The target is a DUF6455 domain-containing protein from Rhodobacterales.

Target sequence: MDGSPDRLGDLSRHFWLARSVARVMGLNLSECIARGKLTEDQYARMITRCRAGGCAVMCEAWLATQTSRCDKAPSHCAIAEDLNRLAK

Starting nanobody, numbered sequentially rather than by an antibody scheme: EVQLVESGGGLVQPGGSLRLSCTASGMVSSSSIMGWYRQAPGNQRELAATIMPKGVAIYADSVKGRFTISRDKNTVYLQMNSLKPEDTAVYYCHLDNPLSPGDYTEYWGQGTQVTVSS

Folding the sequences together gives this model.
Amino acid sequence: MDGSPDRLGDLSRHFWLARSVARVMGLNLSECIARGKLTEDQYARMITRCRAGGCAVMCEAWLATQTSRCDKAPSHCAIAEDLNRLAK
Amino acid sequence: EVQLVESGGGLVQPGGSLRLSCTASGMVSSSSIMGWYRQAPGNQRELAATIMPKGVAIYADSVKGRFTISRDKNTVYLQMNSLKPEDTAVYYCHLDNPLSPGDYTEYWGQGTQVTVSS
Repeated sequence: MDGSPDRLGDLSRHFWLARSVARVMGLNLSECIARGKLTEDQYARMITRCRAGGCAVMCEAWLATQTSRCDKAPSHCAIAEDLNRLAK
Repeated sequence: EVQLVESGGGLVQPGGSLRLSCTASGMVSSSSIMGWYRQAPGNQRELAATIMPKGVAIYADSVKGRFTISRDKNTVYLQMNSLKPEDTAVYYCHLDNPLSPGDYTEYWGQGTQVTVSS
């Protein structure tokens, strides 16, 4: 059903977006799991939240303007709290 | 350096099954994430399934319920059931291999063709 708040964004797009925002912040999400900062279930839920966030276009535009490492996730990001916690 | 060796692709009729395997050789992190991407002609490469070291898996909506990803150490498997013509693609093994802090190294296999056609 189109337009439903329960419809999730495309997995491949959001998997890429989450990893890309993390990379701009100097984070590798796989390394975060390895170091115990993030559980595998938390990672899967982060991806789902990213897909539900409705911010893909803003996120892509934000990524296109980044030229250096950022200390904090953009405010539009549905997983900003998770990413900011991991960056500390 | 890591090498990914894929096998299991082929030609199958609609409704059929295939099992892909991929073994990573070399220095592979126990925390690595492995998965399968696919690329159909004229399309971008898309994530089909990925699996984390402790077994948590994520599936694309288009394959959920039909594909099962599994992993034994450095070997990842994709059991593909109820195959459809739209599953026709080159399937690529993927490894995200964080060996040291800040390591963004990832590896791709050469791809294995899956063709679903009557």

All structures and binding effects described here are computed predictions, not measurements.

The first variant changes binder Ile58, a CDR2 residue resting on target Leu11 and Ala44, to Leu. Our model suggests that this greatly enhances recognition of the target. Leu58 keeps both contacts and adds target Phe15 and Ile47, probably because its shape better fits this hydrophobic patch. Binder Ile33 also gains contact with target Tyr43. This variant becomes the working design.

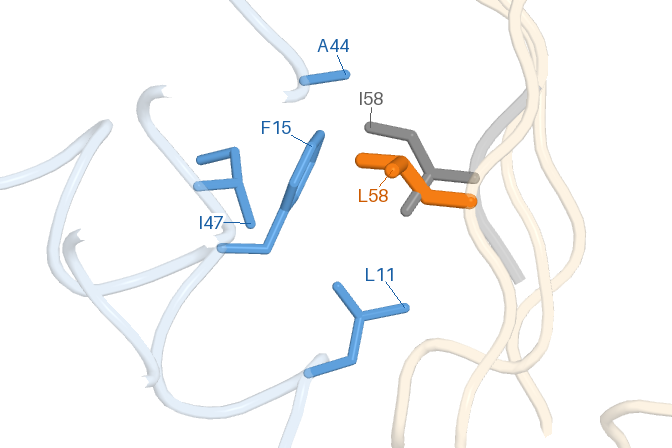
Ile58 to Leu (old side chain gray, new orange), with target Leu11, Phe15, Ala44 and Ile47 in blue. Each close-up shows one of several predicted models, with close polar atoms joined by dashes; the text counts only contacts that most of the models share.

In CDR3, Pro98 to Leu is paired with Gly102 to Ala. The proline lies against target Ser30 and Glu31, while the glycine has no stable partner. The variant likely binds far more loosely than the working design. Leu98 retains only Glu31, Ala102 gains nothing, and binder Ile33 loses target Tyr43. Either change could disturb the loop's shape, and both are dropped.

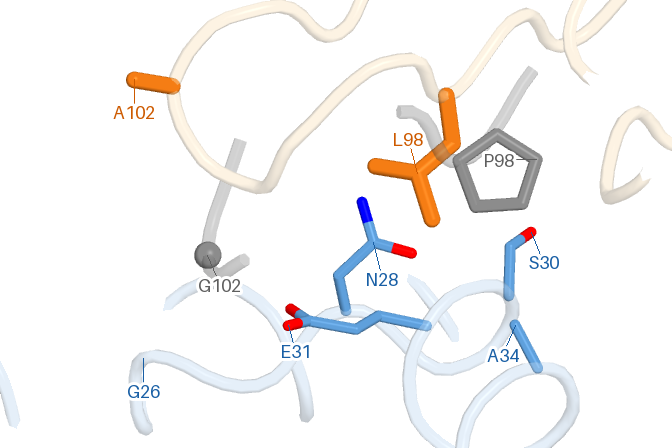
Pro98 to Leu and Gly102 to Ala, with target Asn28, Ser30 and Glu31.

Binder Met52 to Phe comes with Asp96 to Leu. Met52 contacts target Glu40, Tyr43 and Ala44, and Asp96 hydrogen-bonds to target Ser30. The variant is predicted to behave much like the working design and is not kept. Phe52 has the same partners, and Leu96 trades the hydrogen bond for packing against target Phe15 and Arg19. Several CDR1 contacts disappear, possibly offsetting any gain.

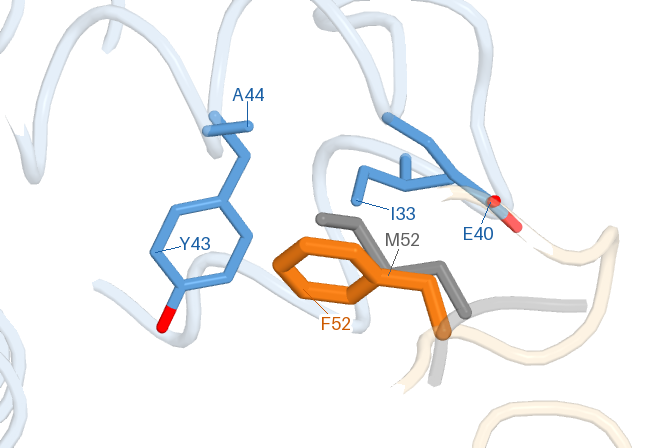
Met52 to Phe, with target Glu40, Tyr43 and Ala44.

Binder Asn97, which has no lasting target contact, changes to Gln. In the model, this renders the binder far less sticky toward the target, so Asn97 stays. Gln97 also lacks a partner, leaving the result unexplained by contacts.

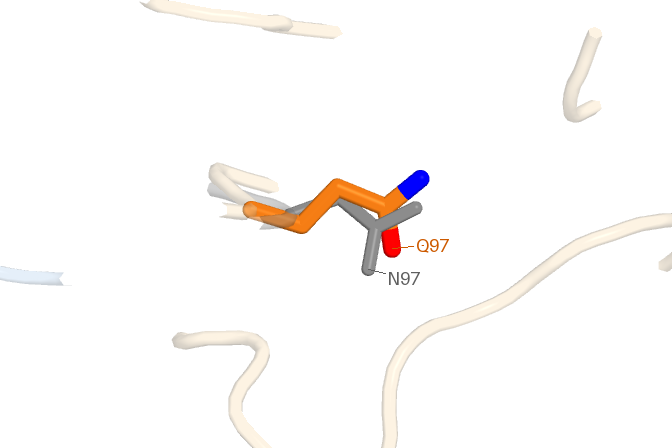
Asn97 to Gln, with no target residue close enough to draw.

Binder Pro98, adjoining target Ser30 and Glu31, changes to Ala. This is expected to make little difference to binding, and the proline stays. Ala98 keeps only Glu31, while binder Tyr104 gains a hydrogen bond to the backbone of target Gly26. The proline ring therefore seems dispensable.

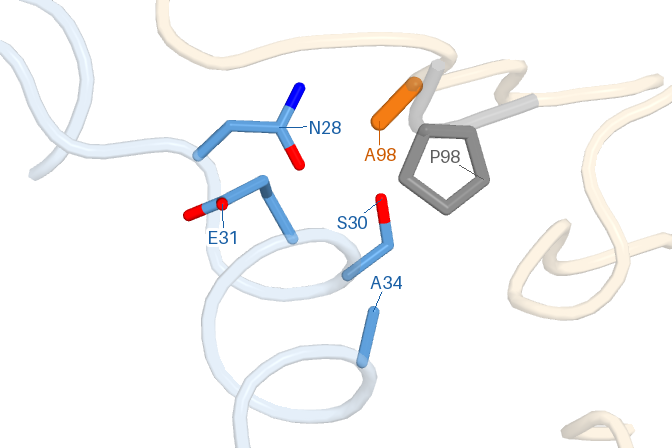
Pro98 to Ala, with target Asn28, Ser30, Glu31 and Ala34.

Framework Thr50, which sits against target Phe15, changes to Asn. Our model suggests that this severely hinders recognition, and the change is discarded. Asn50 only grazes Phe15; its polar amide is probably a poor substitute for threonine's methyl group beside an aromatic ring.

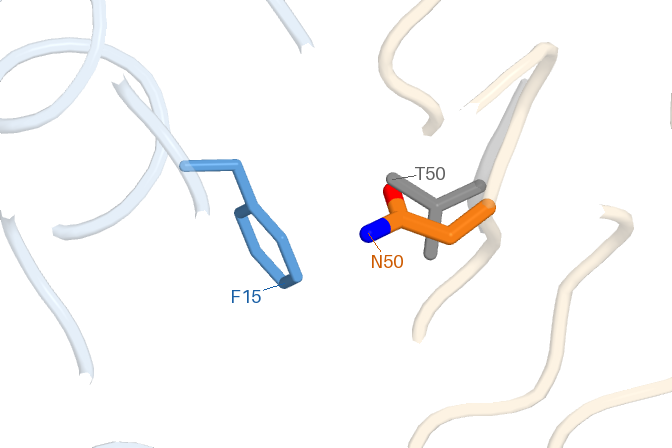
Thr50 to Asn, with target Phe15.

In CDR2, Val56 to Thr accompanies Tyr59 to Leu. Val56 meets target Glu40 through packing and a backbone hydrogen bond, while Tyr59 brushes target Leu11. Predicted binding is tighter than that of the working design, and both changes are carried forward. Thr56 preserves valine's contacts and adds a hydrogen bond to Glu40, whereas Leu59 remains peripheral. The new hydroxyl is a plausible cause, although neither change is tested alone.

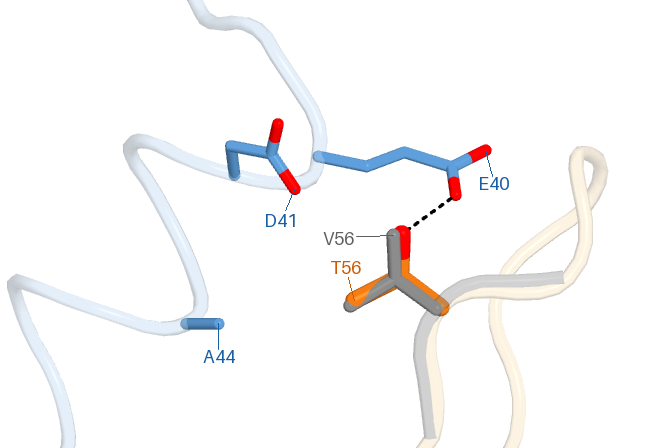
Val56 to Thr, with target Glu40, Asp41 and Ala44.

Binder Thr56, with its backbone and side-chain hydrogen bonds to target Glu40, next changes to Asp. The variant is modelled as a severely compromised binder, so Thr56 stays. It cannot be placed reliably on the target, and its contacts are unknown. Repulsion between the new carboxylate and Glu40 is a reasonable inference.

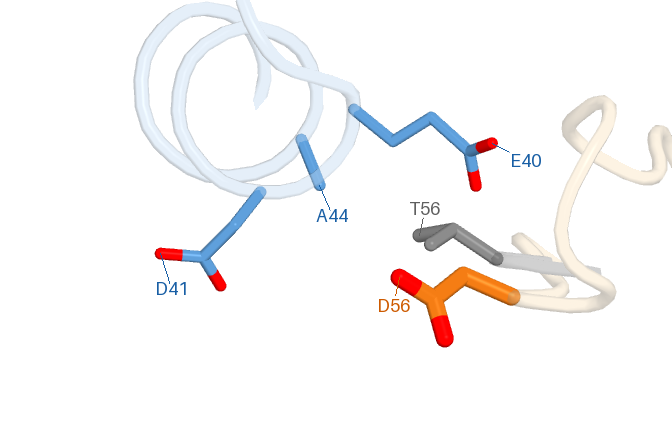
Thr56 to Asp, with target Glu40, Asp41 and Ala44.

Binder Pro53 to Ile is combined with Pro98 to Gly. Pro53 skims target Glu40, and Pro98 rests on target Ser30 and Glu31. Together the changes leave predicted stickiness about the same, and neither is adopted. Ile53 makes a backbone hydrogen bond to Glu40, but Gly98 keeps only faint contacts and binder Met52 loses target Ala44. Gains and losses may cancel.

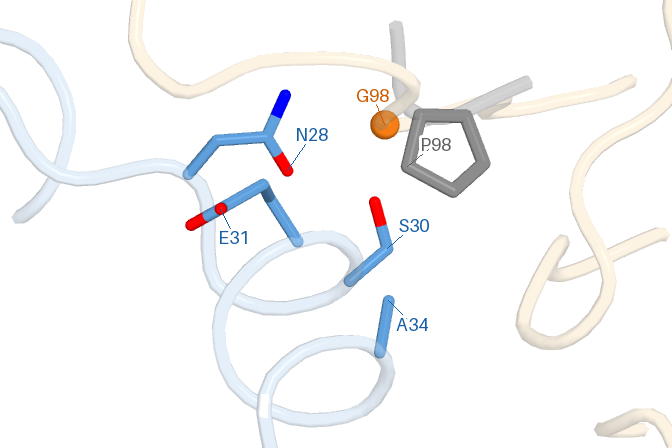
Pro98 to Gly, with target Asn28, Ser30, Glu31 and Ala34.

In CDR1, Ser31, which touches target Ala34, changes to Gly. Adding this change is expected to make binding tighter, and it enters the working design. Gly31 forms a backbone hydrogen bond to target Ser30, which loses its bond to binder Asp96, and binder Pro98 reaches target Asn28. Removing the side chain may let the backbone settle closer to the target helix.

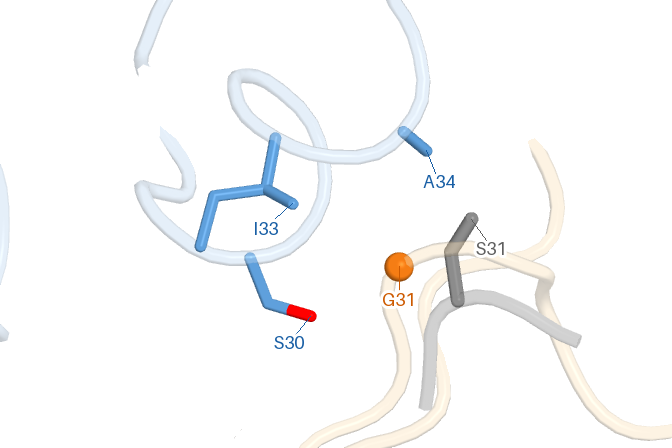
Ser31 to Gly, with target Ser30, Ile33 and Ala34.

Binder Asp103, whose backbone hydrogen-bonds to target Asn28, changes to Pro. Our model suggests that recognition is essentially unaffected, and Asp103 is retained. Pro103, lacking a backbone amide hydrogen, has no persistent contact. Binder Leu99 now meets target Glu31, and binder Asp96 replaces Gly31 in bonding to target Ser30, so the loops may compensate by shifting.

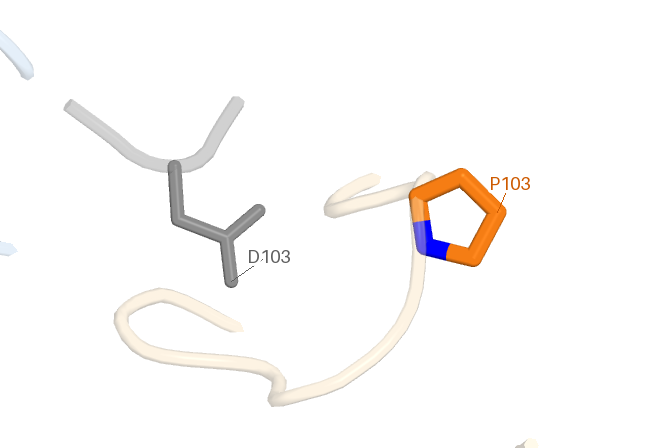
Asp103 to Pro, with the old binder laid onto the new pose and no target residue in range.

Binder Gly55 to Lys is paired with Tyr104 to Ile. Gly55 makes a backbone hydrogen bond to target Glu40; Tyr104 lies against target Arg23, Leu27 and Asn28 and hydrogen-bonds to the Leu27 backbone. Computed binding is on par with the working design, which stands. Lys55 scarcely reaches Glu40, and Ile104 disengages. New contacts, including a salt bridge from binder Glu106 to target Arg23, may make up the difference.

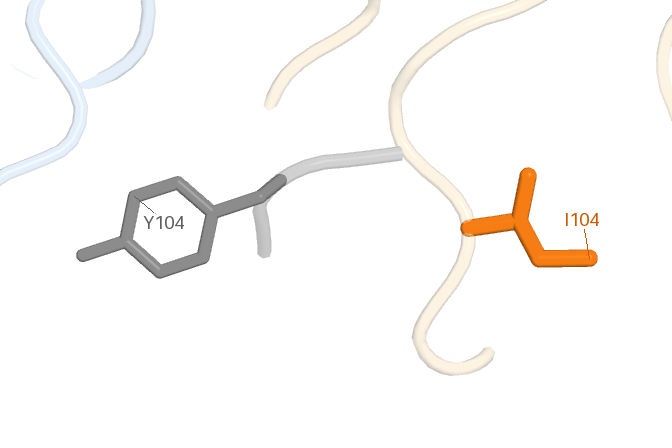
Tyr104 to Ile, with the old binder overlaid on the new pose and no target residue in range.

Binder Pro101, in only glancing contact with target Glu31 and Arg35, changes to Asn. In the model, the variant behaves as a much poorer binder and is set aside. Asn101 finds no stable partner, and binder Gly31 and Tyr104 lose their hydrogen bonds to the target. Similar losses are tolerated in the preceding variant, so the cause may instead be the loss of proline's rigidity.

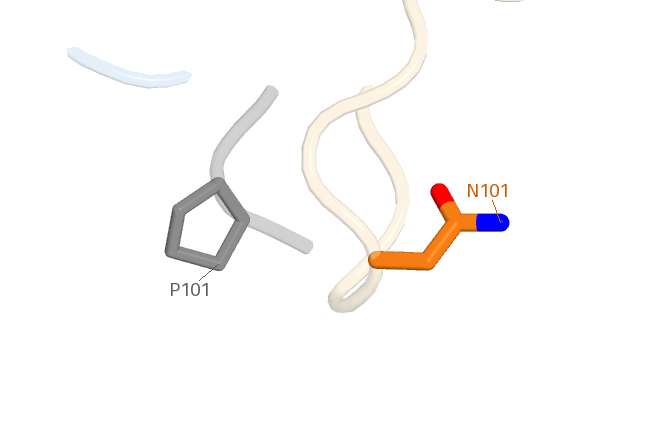
Pro101 to Asn, with the old binder superimposed on the new pose and no target residue in range.

Binder Gly31 to Asn comes with Pro53 to His. Gly31 hydrogen-bonds to target Ser30, and Pro53 now rests on target Ile33 and Glu40. The pair is predicted to render the binder far less sticky and is dropped. Asn31 exchanges the hydrogen bond for contact with target Ile33 and Ala34, while His53 makes a backbone hydrogen bond to Glu40. Added bulk may shift the loops, but neither change can be singled out.

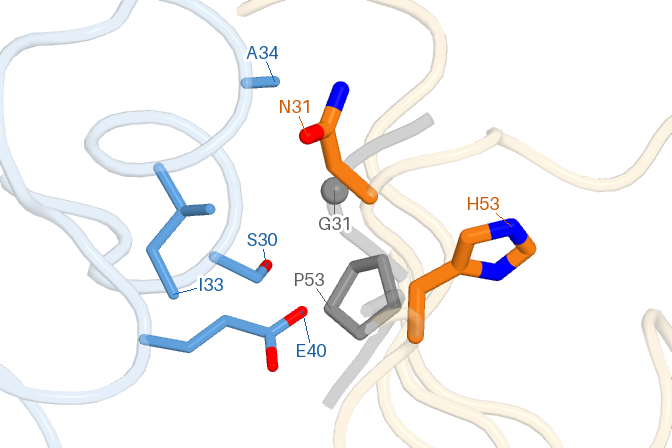
Gly31 to Asn and Pro53 to His, with target Ser30, Ile33, Ala34 and Glu40.

Binder Ile33 to Thr accompanies Pro101 to Thr. The isoleucine packs against target Ser30 and Tyr43, and the proline grazes target Glu31 and Arg35. These changes are expected to make binding weaker and are not kept. Thr33 hardly reaches either partner, and Thr101 only brushes Glu31. Reduced hydrophobic packing, a more flexible CDR3, or both could be responsible.

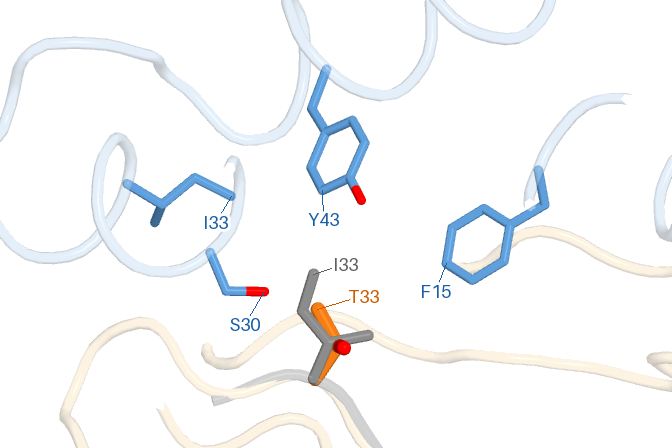
Binder Ile33 to Thr, with target Phe15, Ser30, Ile33 and Tyr43.

Binder Tyr104, in contact with target Arg23, Leu27 and Asn28, changes to Gln. Our model suggests that recognition is about the same, and the tyrosine stays. Gln104 makes no lasting contact, while binder Asp96 and Leu99 pick up target Ser30 and Glu31, respectively. As with isoleucine here, the interface seems able to adjust.

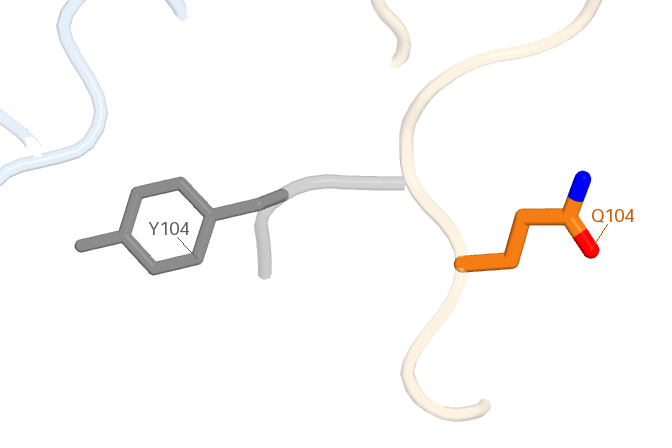
Tyr104 to Gln, with the old binder laid onto the new pose and no target residue in range.

The best design overall carries Ser31 to Gly, Val56 to Thr, Ile58 to Leu and Tyr59 to Leu. It is predicted to bind far better than the starting nanobody, with a confidently modelled interface.

Final sequence: EVQLVESGGGLVQPGGSLRLSCTASGMVSSGSIMGWYRQAPGNQRELAATIMPKGTALLADSVKGRFTISRDKNTVYLQMNSLKPEDTAVYYCHLDNPLSPGDYTEYWGQGTQVTVSS

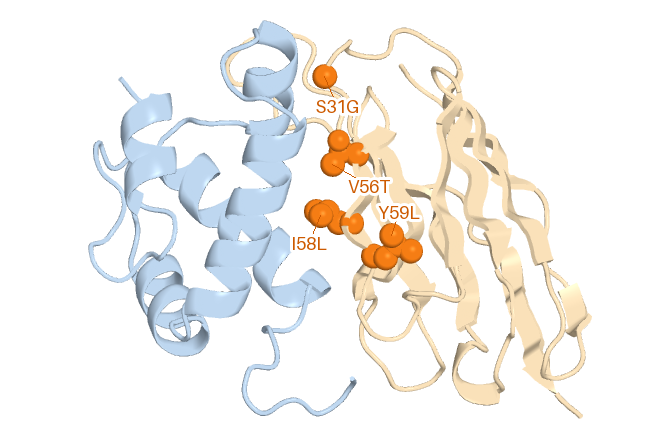
The final complex, with the target pale blue, the binder pale orange and the changed side chains as orange spheres.

The predictions favor a binder that covers the hydrophobic patch of target Leu11, Phe15, Ala44 and Ile47, using Leu58 alongside framework Leu47 and Thr50. They also favor surrounding target Glu40 with hydrogen bonds from the backbone of binder residues 54 to 56, probably helped by a hydroxyl at 56. Binder Met52 and Ile33 supply nonpolar packing against target Tyr43, and glycine is preferred to serine at binder position 31. Salt bridges join binder Asp61 to target Arg51, and binder Asp96 and Glu106 to target Arg19, though none is tested in isolation.

In the binder, the predictions argue against a negative charge at 56, Asn at 50 or 101, and Gln at 97. CDR3 tolerates Ala98, Pro103 or Gln104 despite lost contacts, yet appears to depend on Asn97 and Pro101, which hardly meet the target. Contact alone is thus a poor guide to which residues of this loop to preserve.